The target was the bacterial large ribosomal subunit protein bL17.

Target sequence: MRHKHGYRKLNRTSSHRKALLKNLAIAIINEERIETTLPKAKTLRSYVEKLVTKARVGDFNAHRAIFQYLQDKEATKKLLNEIAPKFVGVNGGYTRVIKTRLRRGDASQMAFIEFVK

Starting antibody Fv, numbered sequentially along each chain: VH: DVQLQESGPSLVKPSQTLSLTCSVTGDSISNGGWSWIRKFPGNRLEYMGYVTYDDDTDYNPSLKSRISITRDTSKNQYYLDLNSVTTEDTATYYCANFDLDYWGQGTLVTVSA VL: DIVLTQSPATLSVTPGNSVSLSCRASQSVADYVHWYQQKSHESPRLLIKYADKRESGIPSRFRGRGRGTRFRLSINSVETEDFGMYFCQQHLYMPRTFGGGTKLEIK

Structure prediction before any mutation:
Amino acid sequence: MRHKHGYRKLNRTSSHRKALLKNLAIAIINEERIETTLPKAKTLRSYVEKLVTKARVGDFNAHRAIFQYLQDKEATKKLLNEIAPKFVGVNGGYTRVIKTRLRRGDASQMAFIEFVK
Amino acid sequence: DVQLQESGPSLVKPSQTLSLTCSVTGDSISNGGWSWIRKFPGNRLEYMGYVTYDDDTDYNPSLKSRISITRDTSKNQYYLDLNSVTTEDTATYYCANFDLDYWGQGTLVTVSA
Amino acid sequence: DIVLTQSPATLSVTPGNSVSLSCRASQSVADYVHWYQQKSHESPRLLIKYADKRESGIPSRFRGRGRGTRFRLSINSVETEDFGMYFCQQHLYMPRTFGGGTKLEIK
Repeated sequence: MRHKHGYRKLNRTSSHRKALLKNLAIAIINEERIETTLPKAKTLRSYVEKLVTKARVGDFNAHRAIFQYLQDKEATKKLLNEIAPKFVGVNGGYTRVIKTRLRRGDASQMAFIEFVK
Repeated sequence: DVQLQESGPSLVKPSQTLSLTCSVTGDSISNGGWSWIRKFPGNRLEYMGYVTYDDDTDYNPSLKSRISITRDTSKNQYYLDLNSVTTEDTATYYCANFDLDYWGQGTLVTVSA
Repeated sequence: DIVLTQSPATLSVTPGNSVSLSCRASQSVADYVHWYQQKSHESPRLLIKYADKRESGIPSRFRGRGRGTRFRLSINSVETEDFGMYFCQQHLYMPRTFGGGTKLEIK
């Protein structure tokens, strides 16, 4: 943790984090399972599950909102038409995180994140 | 008030392409989503597909590669093209918004030799 | 594709009486069912969204209910303007699908 007092640096750091999460979200939507570091997988889980919850509403406003988050046509369509409908009626738990290996060099804990259905 | 109006030929020969226009008034189509639906004789309704902003589309698999939905934001119109029609494509064709709140009046298209 | 089965196909009623129309889905669509009315020579009119949410301007005598695979549209004290076709439609899965319709006619 860079700041022990719980505040963040300038929006630059937040903007980079948003871009990384967006790209990872697009990846898991397209591949339905990806490997990344455990901390990124946990953060991605929260982000992706919020997208699923919004996408499963299924109206035009949901479609527009998901596209605004992802800015990717194919990922937006796949999330809305294929992935999110499977989770209607389910209260969270749309993904799982599975520890895998330690990465060479820095010994980072790796994990898969995947949709449960 | 948003209004939708279908236009195009009422008679099309088998194997030709059925082409319809939906004219939208009272709102811009630029940021919306727009659908085509058809009603066969006997009151069976079939959702055909949609086009949205950035020209994203999704089509009923039953129409496979025969269908194309496009738009022209400068004319505030969107279009249906259905290739290789047969008599079984005879139906009343409706345009509607994405959520199917607003429908056009419908246009009967007959496919006959 | 999700098949929606509407029953009865035709329902004859005297104005003032109440009716209930059925829509059954081939698999769960949660509450993602809409109801439409189509009178002769008119386009479909949205009555109910999401199984039970009546659209603005729709009389309170129209009520929807259901979840999962079973849905109903009730019309309390049918008025002469209510005669026509009624369709259910699911919008959870692509392609969106419609029921075969129930014709509401005067007895």

All structures and binding outcomes described here were predicted by computation, and none was measured.

The first mutant, H:p.Tyr53Leu, was predicted to boost binding relative to the starting design (H: and L: mark the antibody's heavy and light chains, and target residues carry no prefix). In CDR-H2, H:Tyr53 had rested against Phe60, Arg64 and Phe67 on a target helix and formed hydrogen bonds with both the side chain and the backbone of His63. Leucine gave up those bonds but kept the same packing partners, which suggested that a compact nonpolar side chain suited this largely aromatic patch. The mutant became the current lead.

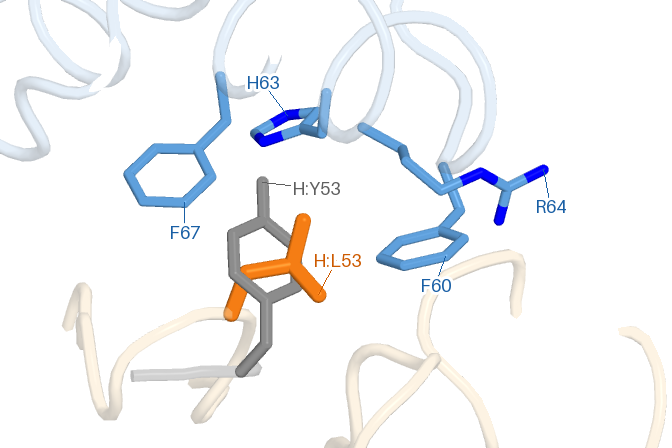
H:p.Tyr53Leu with target Phe60, His63, Arg64 and Phe67, showing the old side chain in gray, the new one in orange and the target residues in blue. Dashes in these pictures mark polar contacts in a single prediction; some don't hold up in repeat predictions, and the text doesn't count them.

A further boost in binding was predicted for H:p.Gly32Asn + H:p.Asp56Glu. In CDR-H1, H:Gly32 had only grazed Phe60, whereas asparagine packed against it. In CDR-H2, H:Asp56 had lain against Lys73 and formed a salt bridge with Lys77, but had also sat near the like charge of Glu74. The longer glutamate packed against both lysines and hydrogen-bonded to His63, with neither the salt bridge nor the close approach to Glu74. H:Asp54 also gained packing against Lys73. Either mutation could have been responsible for the improvement, and both were carried forward.

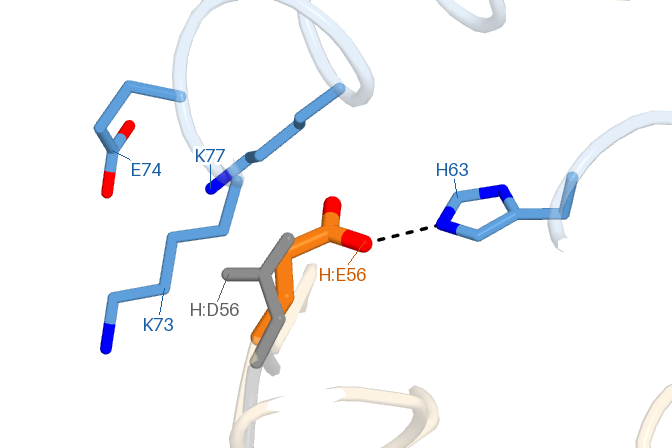
H:p.Asp56Glu with target His63, Lys73, Glu74 and Lys77.

H:p.Asn32His was predicted to diminish binding. Where asparagine had sat against Phe60, histidine made only glancing contact with Phe60 and Arg64. The bulkier, rigid ring probably could not settle into the same space, and the current lead was kept.

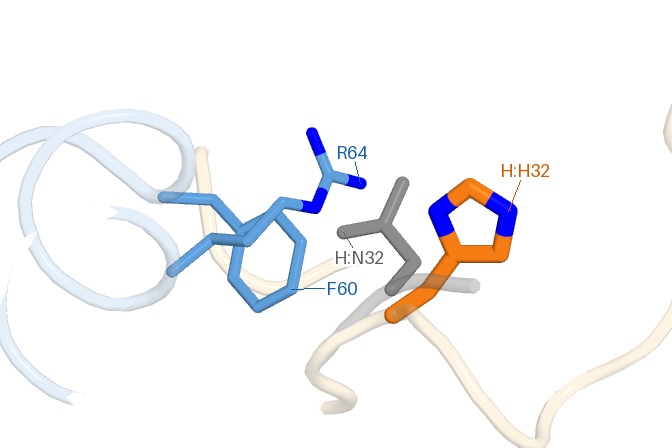
H:p.Asn32His with target Phe60 and Arg64.

At the same position, H:p.Asn32Val greatly diminished predicted binding and was discarded. The complex could not be modelled reliably, so there were no new contacts to compare with the packing of asparagine on Phe60. Valine branches close to the backbone and lacks a polar amide, and either feature might have disturbed the loop.

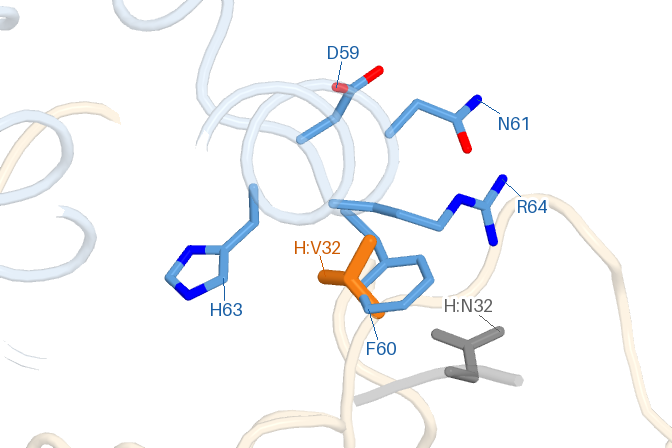
H:p.Asn32Val superimposed on the current lead's pose, with target Asp59, Phe60, Asn61, His63 and Arg64.

The CDR-L3 mutation L:p.His91Asp was predicted to diminish binding sharply. L:His91 had only brushed Val57, yet the mutant had no dependable placement on the target. So marginal a contact did not explain the loss, although a new charge beside a nonpolar residue, or a change in the loop's support, might have contributed. Histidine was retained.

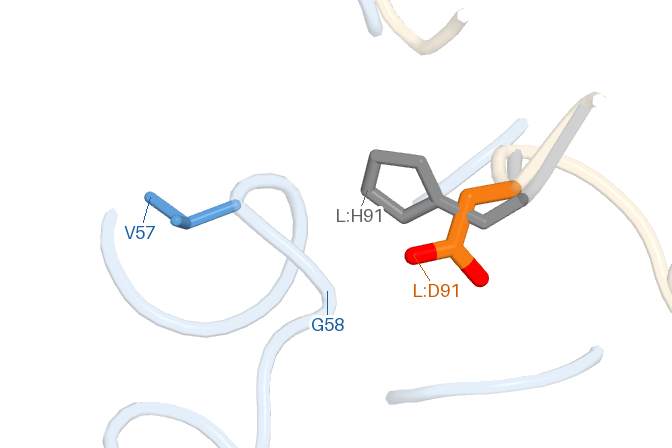
L:p.His91Asp superimposed on the current lead's pose, with target Val57 and Gly58.

For H:p.Asn31Ala + H:p.Asp54Gln, the prediction was greatly diminished binding. In the current lead, H:Asn31 of CDR-H1 lay at the fringe of Phe60 and Arg64, while H:Asp54 of CDR-H2 packed against Phe67 and Lys73 and used its backbone to hydrogen-bond to the lysine. The mutant yielded no trustworthy complex. Removing a negative charge beside Lys73 was a plausible cause, but the two mutations were not separated, and neither was kept.

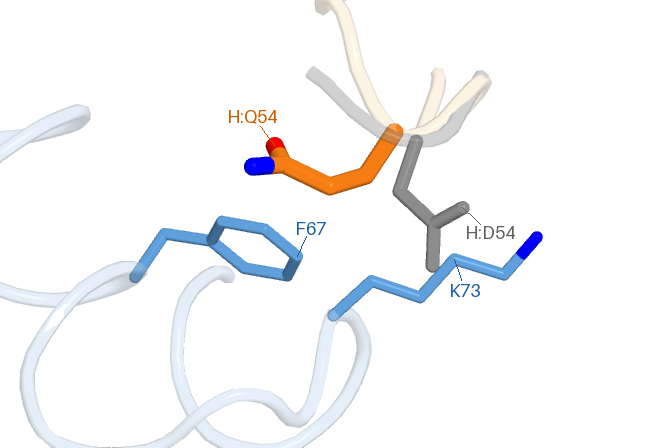
H:p.Asp54Gln superimposed on the current lead's pose, with target Phe67 and Lys73.

Binding was predicted to diminish with H:p.Glu56Leu. Leucine lay against His63, Lys73 and Thr76, but lost the glutamate's hydrogen bond to His63 and its contact with Lys77. Nonpolar packing apparently could not replace an acidic group between two lysines, so the current lead stood.

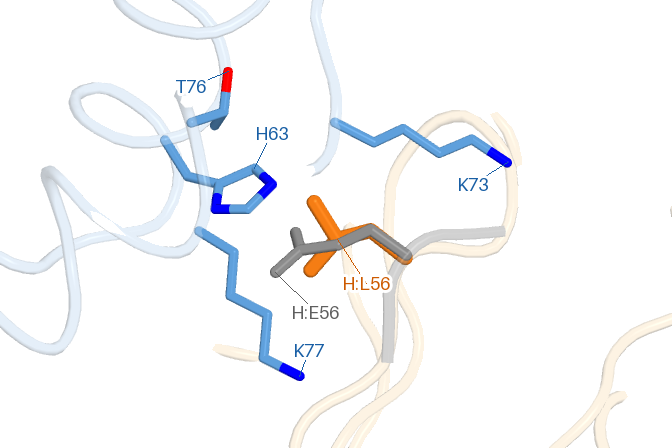
H:p.Glu56Leu with target His63, Lys73, Thr76 and Lys77.

The pair H:p.Glu56Gln + L:p.Tyr93Arg was predicted to diminish binding severely. Glutamine packed against Phe67 and Lys73, without the glutamate's contacts to His63 and Lys77, and H:Leu53 lost its own packing on Phe67. In CDR-L3, L:Tyr93 had rested on Pro85, whereas arginine only skimmed Glu82, Pro85 and Lys86. With contacts lost on both chains, the outcome could not be assigned to one mutation, and both were dropped.

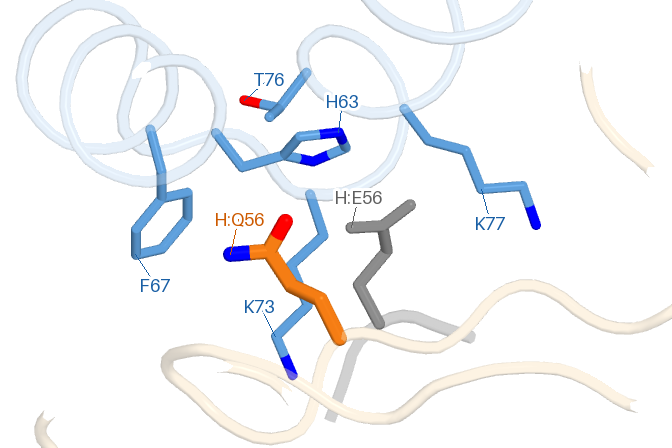
H:p.Glu56Gln with target His63, Phe67, Lys73, Thr76 and Lys77.

H:p.Thr52Leu left predicted binding essentially unchanged. This CDR-H2 threonine had packed against His63, and leucine reached both His63 and Phe60, but H:Asp54 no longer packed against Lys73. The gain and the loss may have offset each other. The current lead kept its threonine.

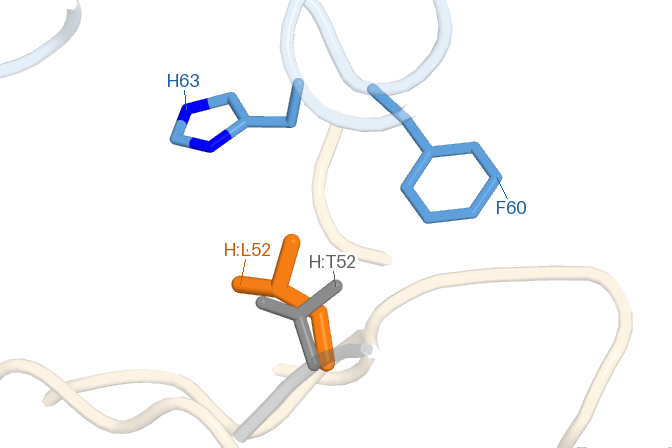
H:p.Thr52Leu with target Phe60 and His63.

Further along CDR-H2, H:p.Asp58Tyr was predicted to boost binding. Aspartate had packed against Lys77 and hydrogen-bonded to Asn81, and tyrosine kept only the contact with Lys77. The contacts alone therefore did not account for the gain, although an aromatic ring may have offered a broader surface to the lysine's aliphatic chain. This mutant became the current lead.

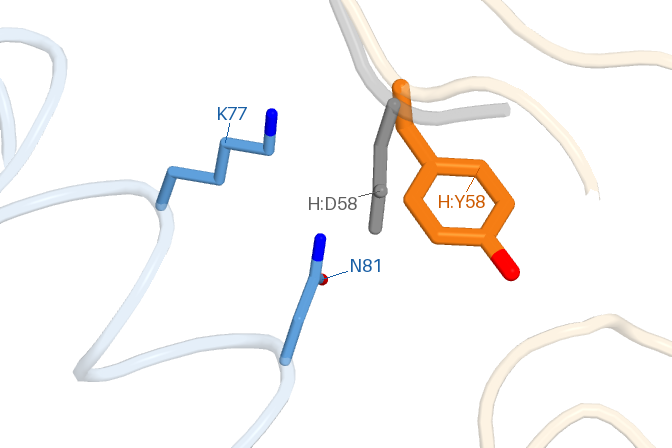
H:p.Asp58Tyr with target Lys77 and Asn81.

Against this new lead, H:p.Asp54Glu + L:p.Tyr93Phe diminished predicted binding. H:Glu54 preserved the contact with Phe67 and the hydrogen bond from its backbone to Lys73, but ceased to pack against that lysine. L:Phe93 rested on Pro85 as tyrosine had. Elsewhere, L:Tyr50 in CDR-L2 lost its hydrogen bond to the backbone of Val57. These losses might have explained the cost of two conservative mutations, whose separate effects remained unknown. Neither was carried forward.

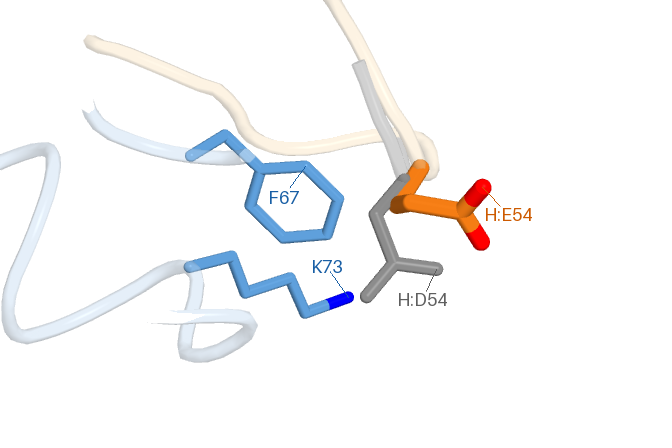
H:p.Asp54Glu with target Phe67 and Lys73.

Greatly diminished binding was predicted for H:p.Glu56Tyr. In the current lead, the glutamate packed against Lys73 and Lys77, although it no longer showed a hydrogen bond to His63. Tyrosine lay against Phe67 and Lys73 instead. Like leucine and glutamine before it, it removed the negative charge and lost Lys77, which supported the inference that this site preferred an acid able to reach both lysines. Glutamate was retained.

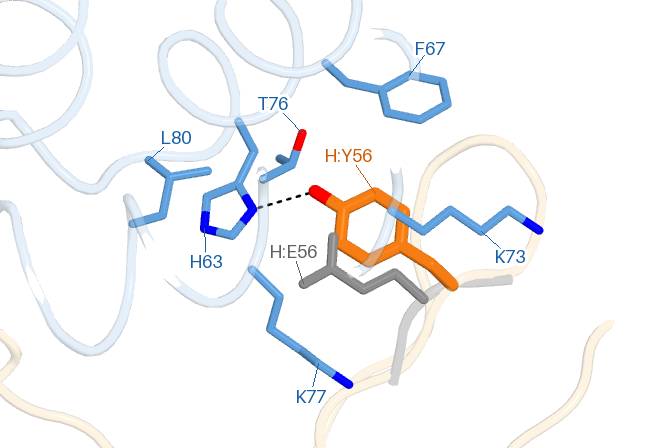
H:p.Glu56Tyr with target His63, Phe67, Lys73, Thr76, Lys77 and Leu80.

H:p.Asn31Leu + L:p.Ala30Ile was predicted to diminish binding. The backbone of H:Asn31 formed a hydrogen bond with Arg64 in the current lead, whereas leucine lacked that bond and scarcely reached Phe60. In CDR-L1, isoleucine turned the alanine's faint contact with Val88 into packing. However, H:Asp54 lost its packing on Lys73, H:Tyr58 its packing on Lys77, and L:Tyr50 its bond to the Val57 backbone. The local gain seemed to be outweighed by losses across the interface, which could not be traced to either mutation alone. The pair was set aside.

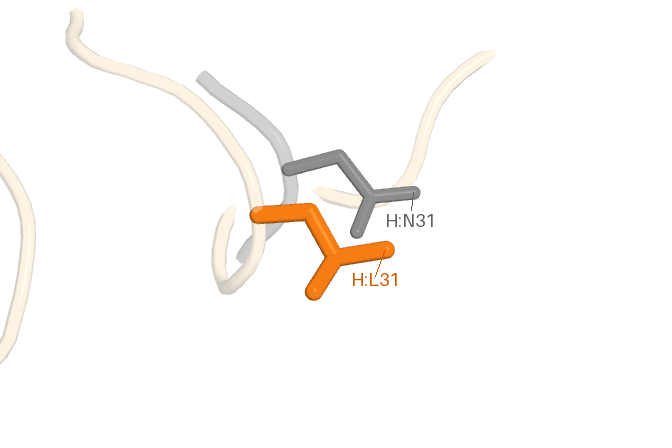
H:p.Asn31Leu, with no target residue near enough to be drawn.

With H:p.Thr52Ser, predicted binding diminished steeply, and the current lead was kept. The threonine by now made only slight contact with Phe60, which did not explain why the serine mutant could not be placed with confidence. Since leucine had been tolerated in the previous lead, the position may have needed some nonpolar bulk, perhaps to support CDR-H2.

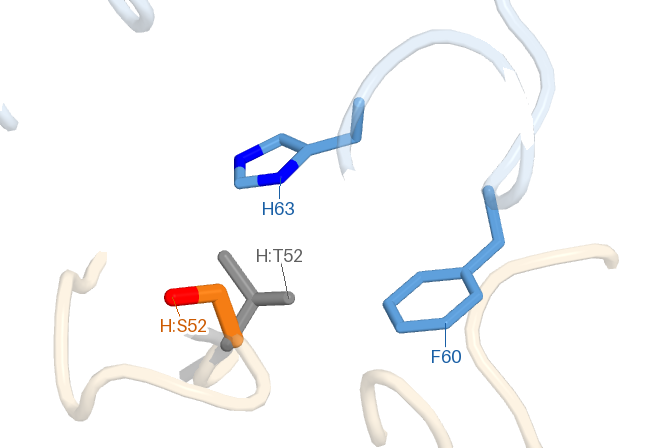
H:p.Thr52Ser with target Phe60 and His63.

H:p.Asn32Ile was predicted to diminish binding greatly and was not adopted. As with valine, replacing the asparagine that lay against Phe60 left no credible model of the complex. Both residues are nonpolar and β-branched, which suggested that this kind of side chain was especially unsuitable at a position where glycine had been accommodated and histidine had cost less.

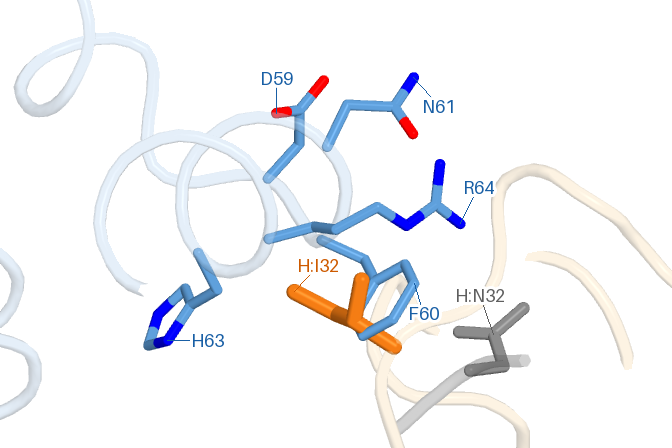
H:p.Asn32Ile superimposed on the current lead's pose, with target Asp59, Phe60, Asn61, His63 and Arg64.

In CDR-H3, H:p.Asp99Asn strongly diminished predicted binding. The aspartate had packed against Asp59, despite their like charges, and hydrogen-bonded to the backbone of Phe60. Asparagine kept both contacts and removed the apparent repulsion, so the local chemistry did not explain the result. Further away, H:Glu56 and H:Tyr58 both lost their packing on Lys77, and L:Tyr50 lost its bond to the Val57 backbone. The aspartate may thus have helped to set the orientation of the whole antibody, and it was retained.

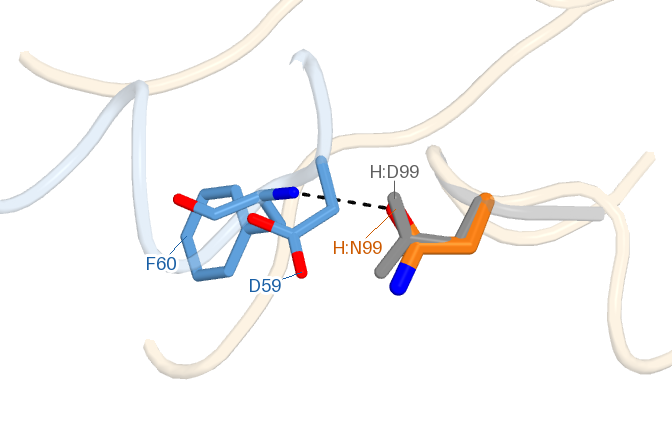
H:p.Asp99Asn with target Asp59 and Phe60.

H:p.Tyr58Trp was predicted to make no appreciable difference to binding. Tryptophan lay against Lys77 as tyrosine had, while H:Asp54 lost its packing on Lys73. Either aromatic ring appeared to serve, with no net benefit from the larger one, and tyrosine stayed in the current lead.

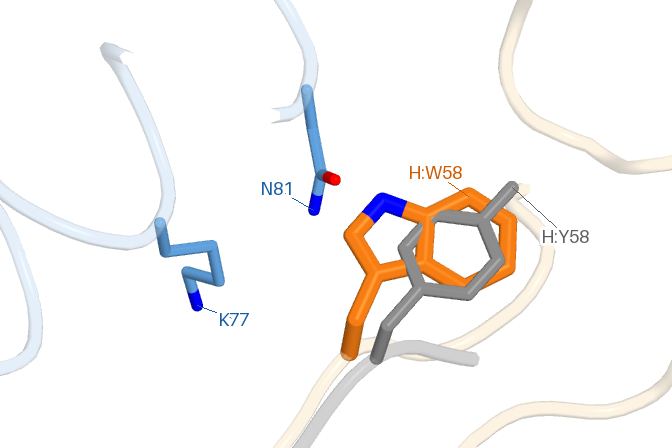
H:p.Tyr58Trp with target Lys77 and Asn81.

The best design overall was therefore H:p.Gly32Asn + H:p.Tyr53Leu + H:p.Asp56Glu + H:p.Asp58Tyr, with the light chain unchanged. Together these mutations were predicted to boost binding greatly over the starting design, and the interface was modelled with confidence.

Final sequence: VH: DVQLQESGPSLVKPSQTLSLTCSVTGDSISNNGWSWIRKFPGNRLEYMGYVTLDDETYYNPSLKSRISITRDTSKNQYYLDLNSVTTEDTATYYCANFDLDYWGQGTLVTVSA VL: DIVLTQSPATLSVTPGNSVSLSCRASQSVADYVHWYQQKSHESPRLLIKYADKRESGIPSRFRGRGRGTRFRLSINSVETEDFGMYFCQQHLYMPRTFGGGTKLEIK

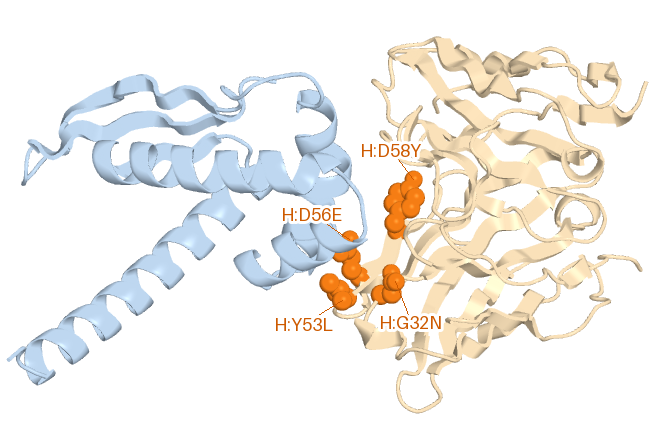
The whole final complex, with the target in pale blue, the antibody in pale orange and the side chains that differ from the starting design as orange spheres.

Taken together, the predictions favored a binder that covered the helical patch of Phe60, His63, Arg64 and Phe67 with well-fitting side chains. Leucine was preferred to tyrosine at H:53, and asparagine to histidine, valine or isoleucine at H:32, while H:52 accepted threonine or leucine. H:Phe98 lay across Asp59, Phe60 and His63, and H:99 favored aspartate over asparagine despite the neighboring negative charge. Around Lys73 and Lys77, the predictions favored acidic and aromatic residues, namely glutamate at H:56 and tyrosine or tryptophan at H:58. Aspartate also appeared suitable at H:54, although it was only ever changed alongside another residue.

The remaining contacts in the final model were not tested individually. H:Tyr50 and the backbone of H:Thr57 hydrogen-bonded to Asn81 and Lys77, respectively, and L:Tyr32 and L:Tyr50 to the backbones of Arg56 and Val57. L:Leu92, L:Tyr93 and L:Met94 supplied nonpolar and aromatic packing over Asn81, Pro85 and Val88.

The predictions disfavored nonpolar β-branched residues at H:32, serine at H:52, uncharged residues at H:56 and aspartate at L:91. They also argued against judging a mutation by its local contacts alone, since added packing or the relief of an apparent charge conflict brought no predicted benefit when contacts with Lys73, Lys77 or the Val57 backbone were lost elsewhere.